Scientist: The target is a Eubacteriales sigma-70 family RNA polymerase sigma factor: MDENELIRRSKEGDTESFSQLVLIYERRIINYAFRMLRDQNDAEDAAQEAFLRAYRKLDSFNGDAAFSTWLYTILNNICLDILRKRKRSGEHAQVSINQSSADDDEYEIQIEDSSPGPYDSYRKKAAMKALEAAIEKLSDEHKAVIVMRDIHGLEYDEIAKVTGTSLGTVKSRISRARIALRKILEEDRELFT

The starting nanobody, numbered sequentially, is: QVQLQESGGGLVQAGGSLRLSCAASGTKLSEVLNGWYRQAPGKEREFVAAINGSSRKLYADSVKGRFTISRDNAKNTVYLQMNSLKPEDTAVYYCAVYEEIEGSPSLYQYWGQGTQVTVSS

Structure prediction before any mutation:
């Protein structure tokens, strides 16, 4: 049963079909939320809310965009609302570091490499931690487009739909975000040299 | 390309058990939603069970408590353990995978050829 059939049956009230859509997308949706929010509980709550809103709004989904793109739109809005709430309260009570005992490997960028040795594995883990720390220092707008484009592989037109901006705006924002990210990474390298 | 090969079907008495296997190539079952559907003669294909990359599982109401889905990542194989079989479980059982294809906004579903399960009363 293809994705379009799952969507059609879900619109007709088939909760089993919608549950299959959730199982298809949940890992990506939680990963996106974690990269935006850097708190596992908030990420899981945001993902659950995104699926709940998607289910409630499913009759309005008309297929002009891919279902995944529409789902990212809902999730991105939830994540940005959470981030705005944190700024208004002056609350950095959320710990910026991951505190889960075993979840950091599940939510980090997957780097496939053939035959990694101990030194190669160590260097990749250090590079990934440096990259994640640099992404965290980005503005919320820059962070979102970097995660969508460079981690989750969304195309520019999909990102335009998610953010509600023009294709040109997306291209320029990604360019500026990559420049900002590179600058942060170079500054961190100099501190460690 | 994705290829799926089911095995383990056969004839069994009511109350008996069978274990279905689906060996996959061209995809990593640890990274995608995969599972089992079945089709009885003259009926539409219906969902049985699924497992995703995070090992979360979903079962049709008609099989909960009797069927168990599992995956062996080293063998790239998904299993369906079917216990307490009933005549109404008689069907062709199909393995399926939802694969994301780069550059496509839609998921593609790949099917095996099916394996017959017959439960006699």
């Amino acid at each position: 049963m293809d994705e379009n059939e799952l969507i059609r049956r879900s619109k007709e009230g088939d909760t089993e079909s919608f549950s299959q859509l959730v199982l298809i997308y949940e890992r990506r949706i939680i990963n996106y939320a974690f990269r935006m929010l850097r708190d596992q509980n908030d990420a899981e709550d945001a993902a659950q809310e995104a699926f709940l809103r998607a289910y409630r709004k499913l009759d309005s989904f008309n297929g002009d965009a891919a279902f995944s793109t529409w789902l990212y739109t809902i999730l991105n809005n939830i994540c940005l609302d959470i981030l705005r709430k944190r700024k208004r309260s002056g609350e950095h009570a959320q710990v910026s570091i991951n505190q889960s005992s075993a979840d950091d490997d599940e939510y980090e960028i997957q780097i496939e490499d053939s035959s990694p040795g101990p030194y190669d594995s160590y260097r990749k883990k250090a590079a990934m931690k440096a990259l994640e720390a640099a992404i965290e220092k980005l503005s919320d707008e820059h962070k979102a487009v970097i995660v969508m484009r460079d981690i989750h592989g969304l195309e520019y037109d999909e990102i335009a739909k998610v953010t509600g901006t023009s294709l040109g705006t997306v291209k320029s924002r990604i360019s500026r975000a990559r420049i900002a990210l590179r600058k942060i990474l170079e500054e961190d390298r100099e501190l460690f040299t | 390309q994705v290829q799926l090969q089911e095995s383990g079907g056969g004839l069994v008495q009511a109350g008996g058990s069978l274990r279905l296997s689906c060996a996959a190539s061209g995809t990593k079952l640890s990274e995608v939603l995969n599972g089992w559907y079945r089709q009885a003669p003259g009926k539409e294909r219906e969902f049985v069970a699924a497992i995703n990359g995070s090992s979360r599982k979903l079962y049709a109401d008609s099989v909960k408590g009797r069927f168990t889905i599992s995956r062996d990542n080293a063998k790239n194989t998904v299993y369906l353990q079917m216990n307490s079989l009933k005549p109404e479980d008689t069907a062709v059982y199909y393995c399926a995978v939802y694969e994301e294809i780069e550059g496509s906004p839609s998921l593609y579903q790949y099917w095996g050829q099916g394996t017959q399960v017959t439960v006699s009363s």

Colleague: All structures and binding outcomes here are computed predictions, not laboratory measurements.

Scientist: The first variant has Leu33Ala in CDR1 and Gly53Ser in CDR2. Leu33 rests against target Leu23 and Ile24, while Gly53 grazes target Arg27. What is the predicted binding consequence?

Colleague: Improvement, making this the reference. Ala33 keeps only the Ile24 contact, and Ser53 still grazes Arg27. Binder Pro105 gains target Tyr72 and Leu154, and binder Ser106 hydrogen-bonds to target Ser68, so the pair may let CDR3 settle differently.

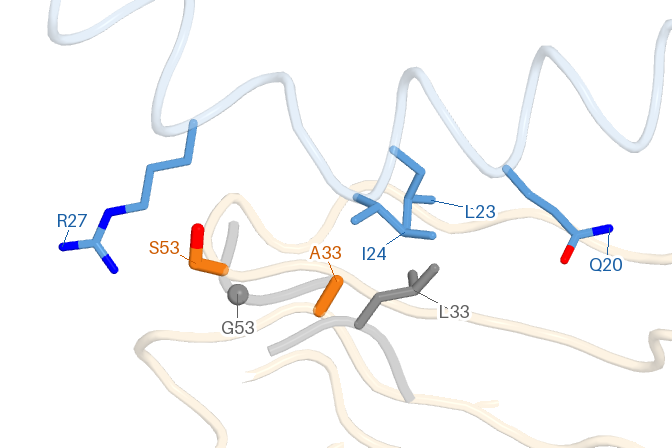
Leu33Ala and Gly53Ser near target Leu23, Ile24 and Arg27, with old side chains gray, new ones orange and target residues blue. The close-ups each come from a single predicted structure, whose polar contacts are dashed; the text goes by what most predictions agree on, which may be fewer bonds.

Scientist: In CDR1, Glu31's backbone hydrogen-bonds to target Arg27, and Asn34 has no lasting contact. Which way does predicted affinity move with Glu31Ile and Asn34Gln?

Colleague: Upward, and both carry forward. Ile31 only brushes Arg27 and Gln34 finds no steady partner, so the contacts don't explain the gain.

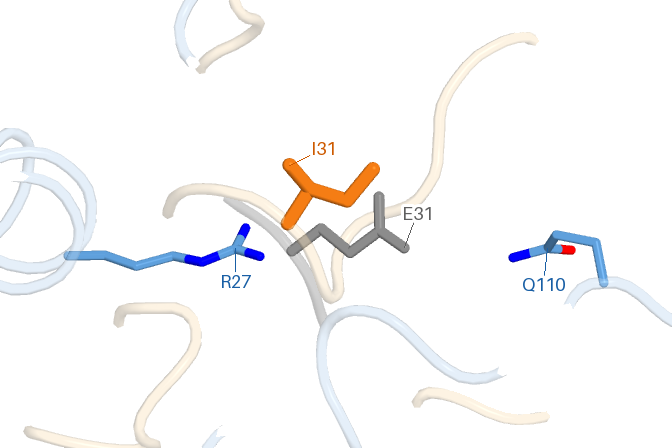
Glu31Ile with target Arg27 and Gln110.

Scientist: Binder Ile31 brushes target Arg27, Arg56 forms a salt bridge with target Glu26, Leu58 touches target Ser19 and Gln20, and Tyr98 touches target Ile24. True or false: Ile31Leu, Arg56Thr, Leu58Thr and Tyr98His together would favor predicted binding.

Colleague: False; they are expected to disfavor it strongly. No reliable pose emerges, perhaps because a charge pair and hydrophobic surface disappear together.

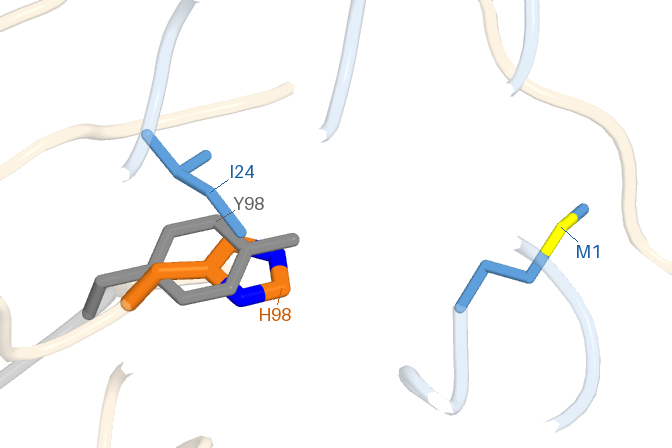
Tyr98His overlaid on the reference pose, near target Met1 and Ile24.

Scientist: Next come Arg56Asn, Tyr98Gly, Glu100Arg and Ser106Asn. Besides those Arg56 and Tyr98 contacts, CDR3's Glu100 pairs with target Arg28, and Ser106 bonds to target Ser68. Is the prediction beneficial, detrimental or neutral?

Colleague: Highly detrimental, with no dependable pose. Removing two salt bridges and putting a positive charge near target Arg28 could contribute, though no replacement is isolated.

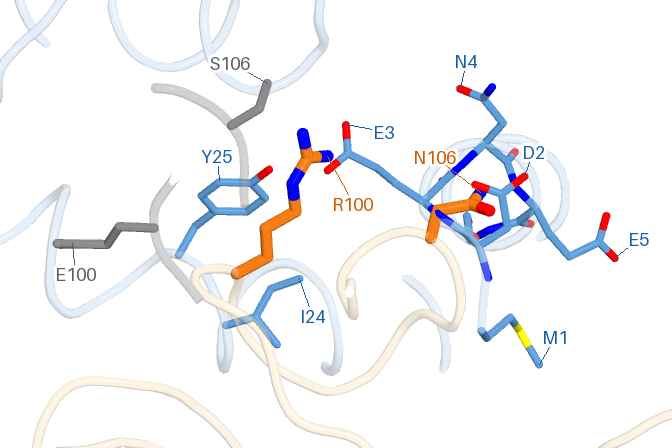
Glu100Arg and Ser106Asn overlaid on the reference pose, with target Glu3, Ile24 and Tyr25.

Scientist: In CDR3, Pro105 contacts target Arg28, Ser68, Thr69, Tyr72, Leu154 and Glu158, while Gln109 bonds to target Met1's backbone. Judge Pro105Phe with Gln109Thr: does predicted binding drop?

Colleague: No, it climbs, giving a new reference. Phe105 keeps a backbone bond to target Arg28 and lies against target Tyr32, Tyr72, Leu154 and Val162, a hydrophobic patch that plausibly suits an aromatic ring. Thr109 makes little contact, but the framework gains hydrogen bonds to target Met1, Asp2 and Arg9.

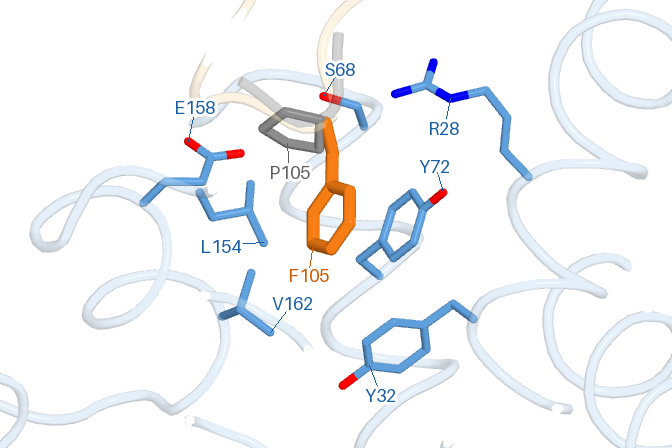
Pro105Phe among target Tyr32, Tyr72, Leu154 and Val162.

Scientist: CDR2's Ser54 skims target Arg27, and CDR3's Ser104 skims target Arg28, Leu154 and Glu158. Would Ser54Gly with Ser104Leu disrupt binding?

Colleague: Yes, predicted binding weakens. Neither new residue touches much. Binder Gly103 loses its backbone bond with target Glu155, and Phe105 loses target Arg28 and Tyr32, suggesting a displaced loop.

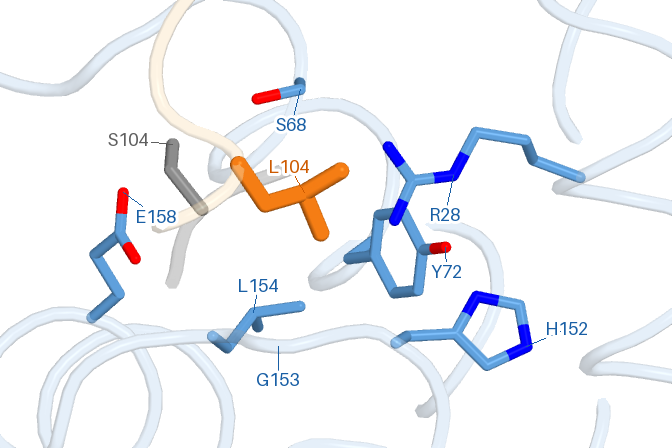
Ser104Leu near target Arg28, Leu154 and Glu158.

Scientist: Now take Lys28Ile, Ile101Lys, Ser106Gly and Leu107Val. Binder Lys28 and Ile101 lack steady contacts, Ser106 bonds to target Ser68 through backbone and side chain, and Leu107 touches target Tyr25 and Arg28. A verdict on the predicted effect?

Colleague: Improvement, and all four join the reference. Gly106 keeps the backbone bond, and Val107 meets target Ile24. Binder Val32 gains target Arg28, and Ser104 gains target Glu158. Smaller side chains may seat CDR3 better, but the credit can't be divided.

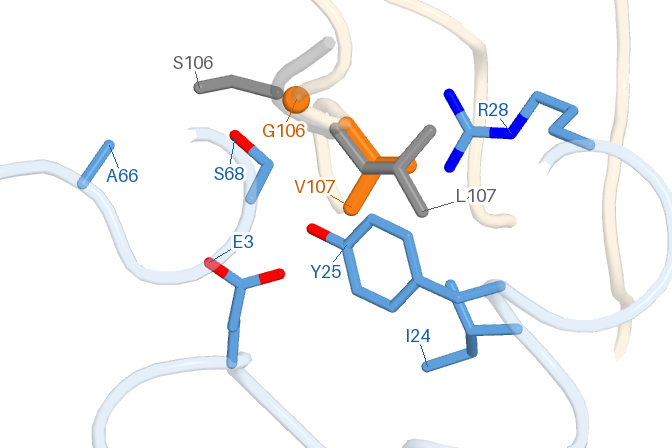
Ser106Gly and Leu107Val near target Ile24, Tyr25, Arg28 and Ser68.

Scientist: CDR2's Asn52 lies against target Leu23, hydrogen-bonding to its backbone and to target Glu26. Binder Ala96 grazes target Met1. Where does predicted affinity go with Asn52Trp and Ala96Asp?

Colleague: Sharply downward, without a trustworthy pose. Bulky tryptophan probably cannot reproduce the small amide's bonds, and the added charge may also cost something.

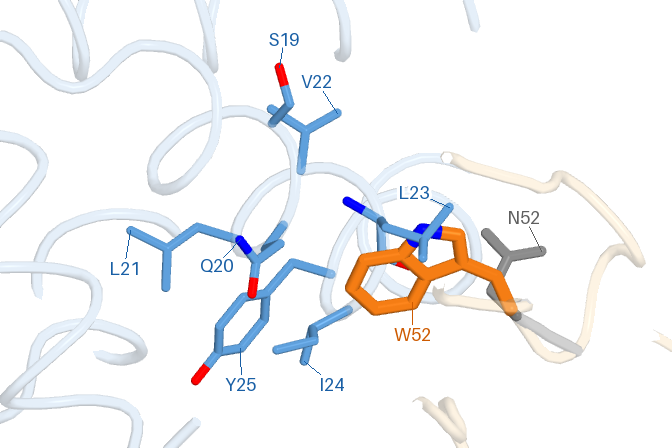
Asn52Trp overlaid on the reference pose, with target Gln20, Leu23 and Ile24.

Scientist: Binder Gly106 bonds to target Ser68, and Thr109 brushes the target's first three residues. True or false: Gly106Trp with Thr109Gln would favor binding over the reference.

Colleague: False; predicted binding is far weaker. Gln109 bonds to the backbones of target Met1 and Asp2, but Trp106 trades the Ser68 bond for contact with target Ala66. Binder Val32 and Ala33 lose contacts too, so the large ring may shift the nanobody.

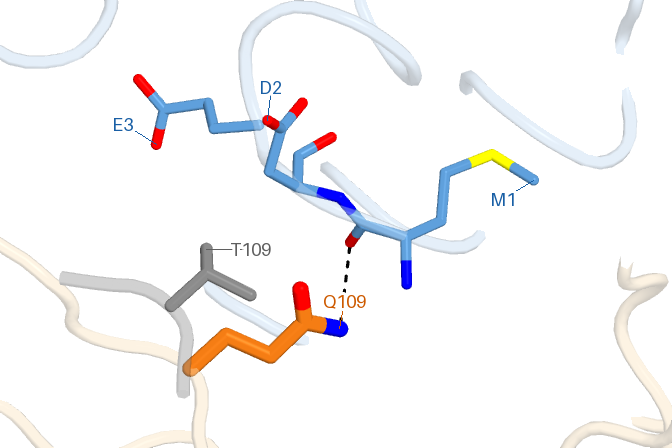
Thr109Gln beside target Met1, Asp2 and Glu3.

Scientist: Consider Asn52Arg, Tyr98Phe, Phe105Leu and Gly106Thr. Asn52 and Gly106 bond as before. Tyr98 touches target Ile24 and Met1, bonding to the latter's backbone, and Phe105 sits against target Tyr32, Tyr72, His152 and Leu154. Beneficial, detrimental or neutral?

Colleague: Severely detrimental in the prediction, which finds no convincing pose. Losing the amide at 52, the hydroxyl at 98 and the ring at 105 could each matter.

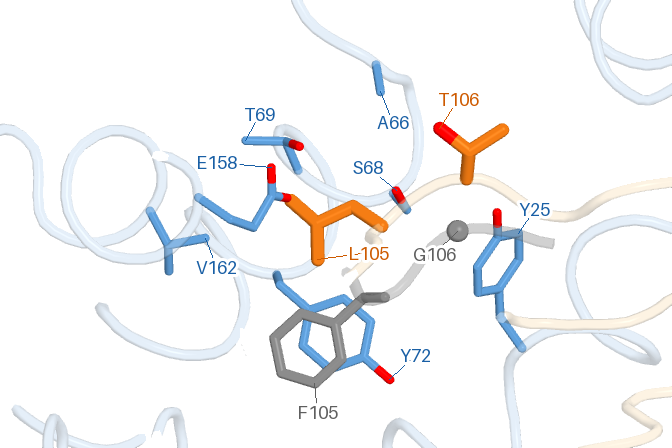
Phe105Leu and Gly106Thr overlaid on the reference pose, near target Ser68, Tyr72 and Glu158.

Scientist: Binder Phe105 occupies that patch, Glu100 touches target Arg28, Val107 touches target Ile24, and Thr109 skims the target's N-terminus. Does predicted binding drop with Glu100Asp, Phe105Gly, Val107Ile and Thr109Asp?

Colleague: Yes, steeply. Asp100 forms a salt bridge with Arg28, Ile107 adds target Tyr25, and Asp109 hardly engages. Gly105 retains only the backbone bond, so lost aromatic packing is a likely contributor.

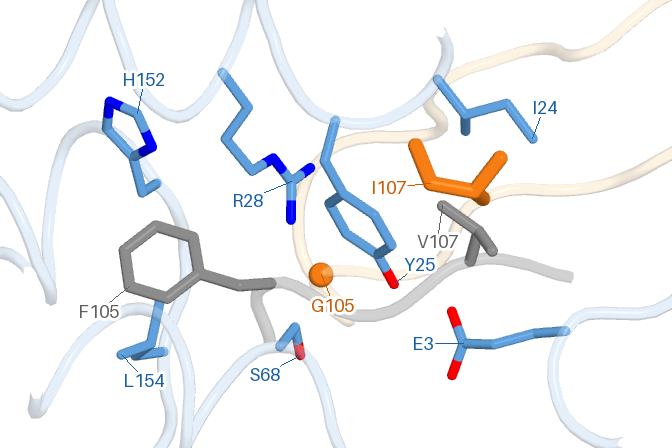
Phe105Gly and Val107Ile with target Ile24, Tyr25, Arg28, His152 and Leu154.

Scientist: Binder Asn52 holds target Leu23 and Glu26, and Val107 meets target Ile24. Would Asn52Val with Val107Arg disrupt binding?

Colleague: Yes, the predicted disruption is large, leaving the pose uncertain. Valine's side chain cannot hydrogen-bond, and arginine probably suits the nonpolar Ile24 contact poorly.

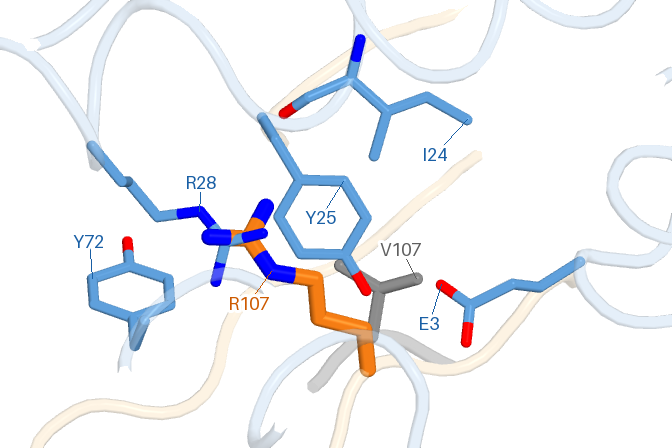
Val107Arg overlaid on the reference pose, near target Ile24, Tyr25 and Arg28.

Scientist: Binder Ile51 just reaches target Leu23, as Ala96 does target Met1. What is the predicted effect of Ile51Thr with Ala96Thr?

Colleague: None. It fares about the same, so the reference stays. Binder Ala50 picks up target Leu23, but both threonines remain marginal contacts, which may explain the tolerance.

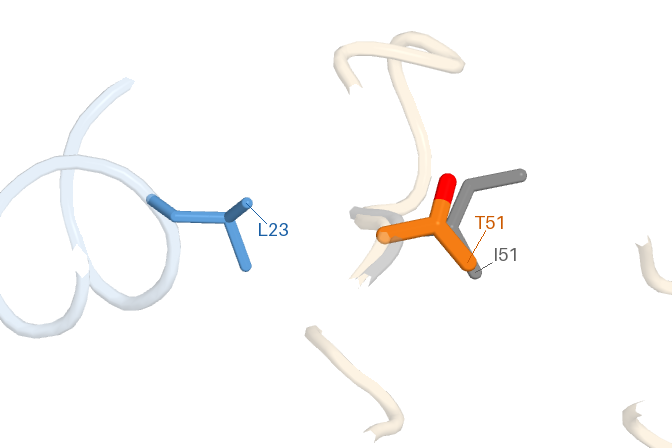
Ile51Thr beside target Leu23.

Scientist: Binder Tyr98 engages target Met1 and Ile24, and Gly103 bonds backbone to backbone with target Glu155. Which way does predicted affinity move with Tyr98Met and Gly103Thr?

Colleague: Far downward. Thr103 keeps its bond and adds packing against Glu155, but Met98 loses Met1, and binder Ala33 loses Ile24. The missing tyrosine may be responsible, or the loop may need glycine's flexibility.

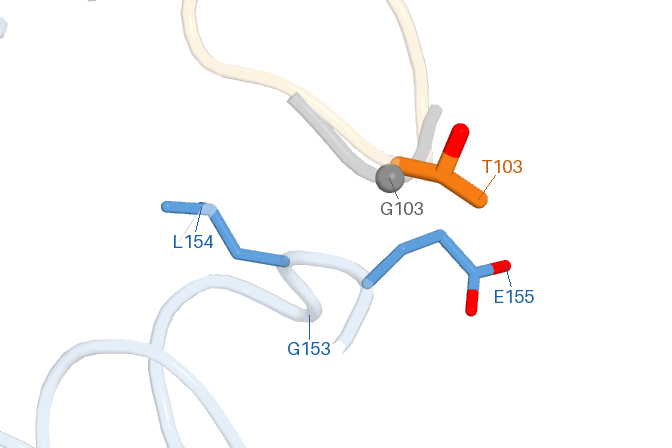
Gly103Thr beside target Gly153, Leu154 and Glu155.

Scientist: With binder Tyr98 on target Met1 and Ile24, and Phe105 in its hydrophobic patch, how would you label Tyr98Asn with Phe105Tyr: beneficial, detrimental or neutral?

Colleague: Detrimental to predicted binding. Asn98 keeps Ile24 but loses Met1, while Tyr105 retains its partners except target Tyr32. Either the shorter reach at 98 or the extra hydroxyl at 105 could account for it.

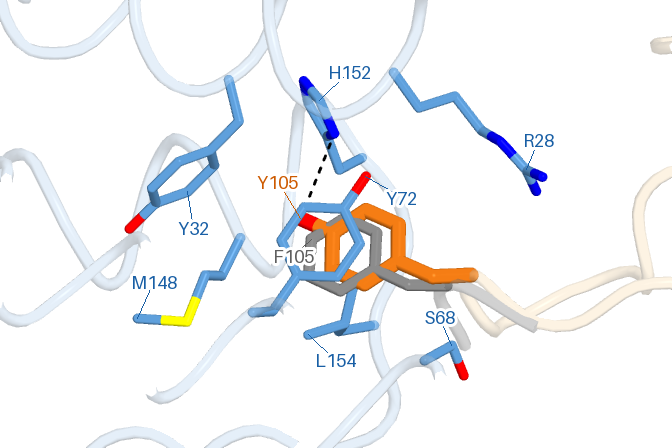
Phe105Tyr among target Tyr32, Tyr72, His152 and Leu154.

Scientist: Binder Asn52 bonds to target Leu23 and Glu26, and Tyr98 to target Met1. Judge Asn52His with Tyr98Val: does predicted binding drop?

Colleague: Yes, greatly. His52 rests against target Leu23 and Arg27, and Val98 against target Ile24, but all three hydrogen bonds vanish. Packing apparently doesn't compensate.

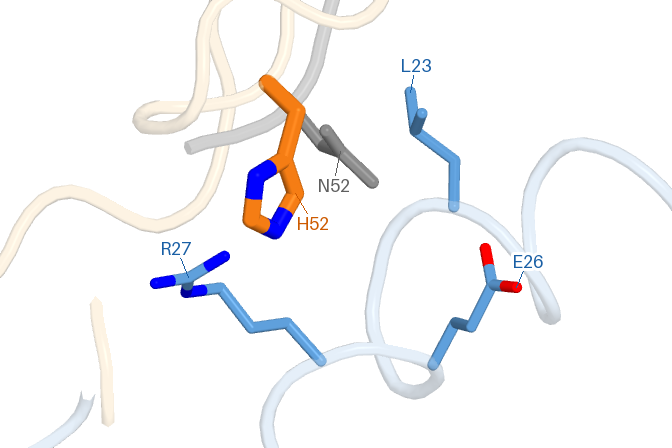
Asn52His near target Leu23, Glu26 and Arg27.

Scientist: Which design is best overall?

Colleague: The reference carrying Lys28Ile, Glu31Ile, Leu33Ala, Asn34Gln, Gly53Ser, Ile101Lys, Pro105Phe, Ser106Gly, Leu107Val and Gln109Thr, predicted to bind far better than the start: QVQLQESGGGLVQAGGSLRLSCAASGTILSIVAQGWYRQAPGKEREFVAAINSSSRKLYADSVKGRFTISRDNAKNTVYLQMNSLKPEDTAVYYCAVYEEKEGSFGVYTYWGQGTQVTVSS

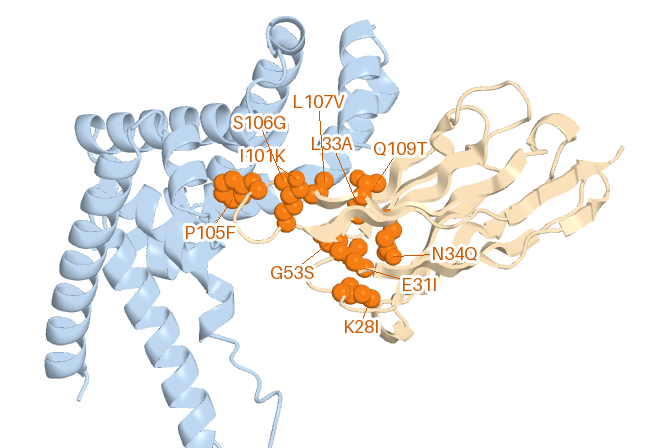
The final complex, with the target pale blue, the binder pale orange and side chains that differ from the start as orange spheres.

Scientist: What does this target want from a binder?

Colleague: Replacements always come in groups here, so individual roles are inferred. The predictions favor a small amide at binder position 52 for target Leu23 and Glu26, tyrosine at 98 for target Met1 and Ile24, and phenylalanine at 105 for target Tyr32, Tyr72, His152 and Leu154. They also favor small residues at 103 and 106, whose backbones bond to target Glu155 and Ser68, and compact nonpolar ones at 33 and 107 against target Ile24.

Binder Arg56 supplies a positive partner for target Glu26, while binder Leu58 and framework Tyr37 and Phe47 gather around target Gln20. The predictions argue against replacing binder Asn52 or Tyr98, removing the ring at 105, adding bulk at 104 or 106, and placing positive charge at 100 or 107.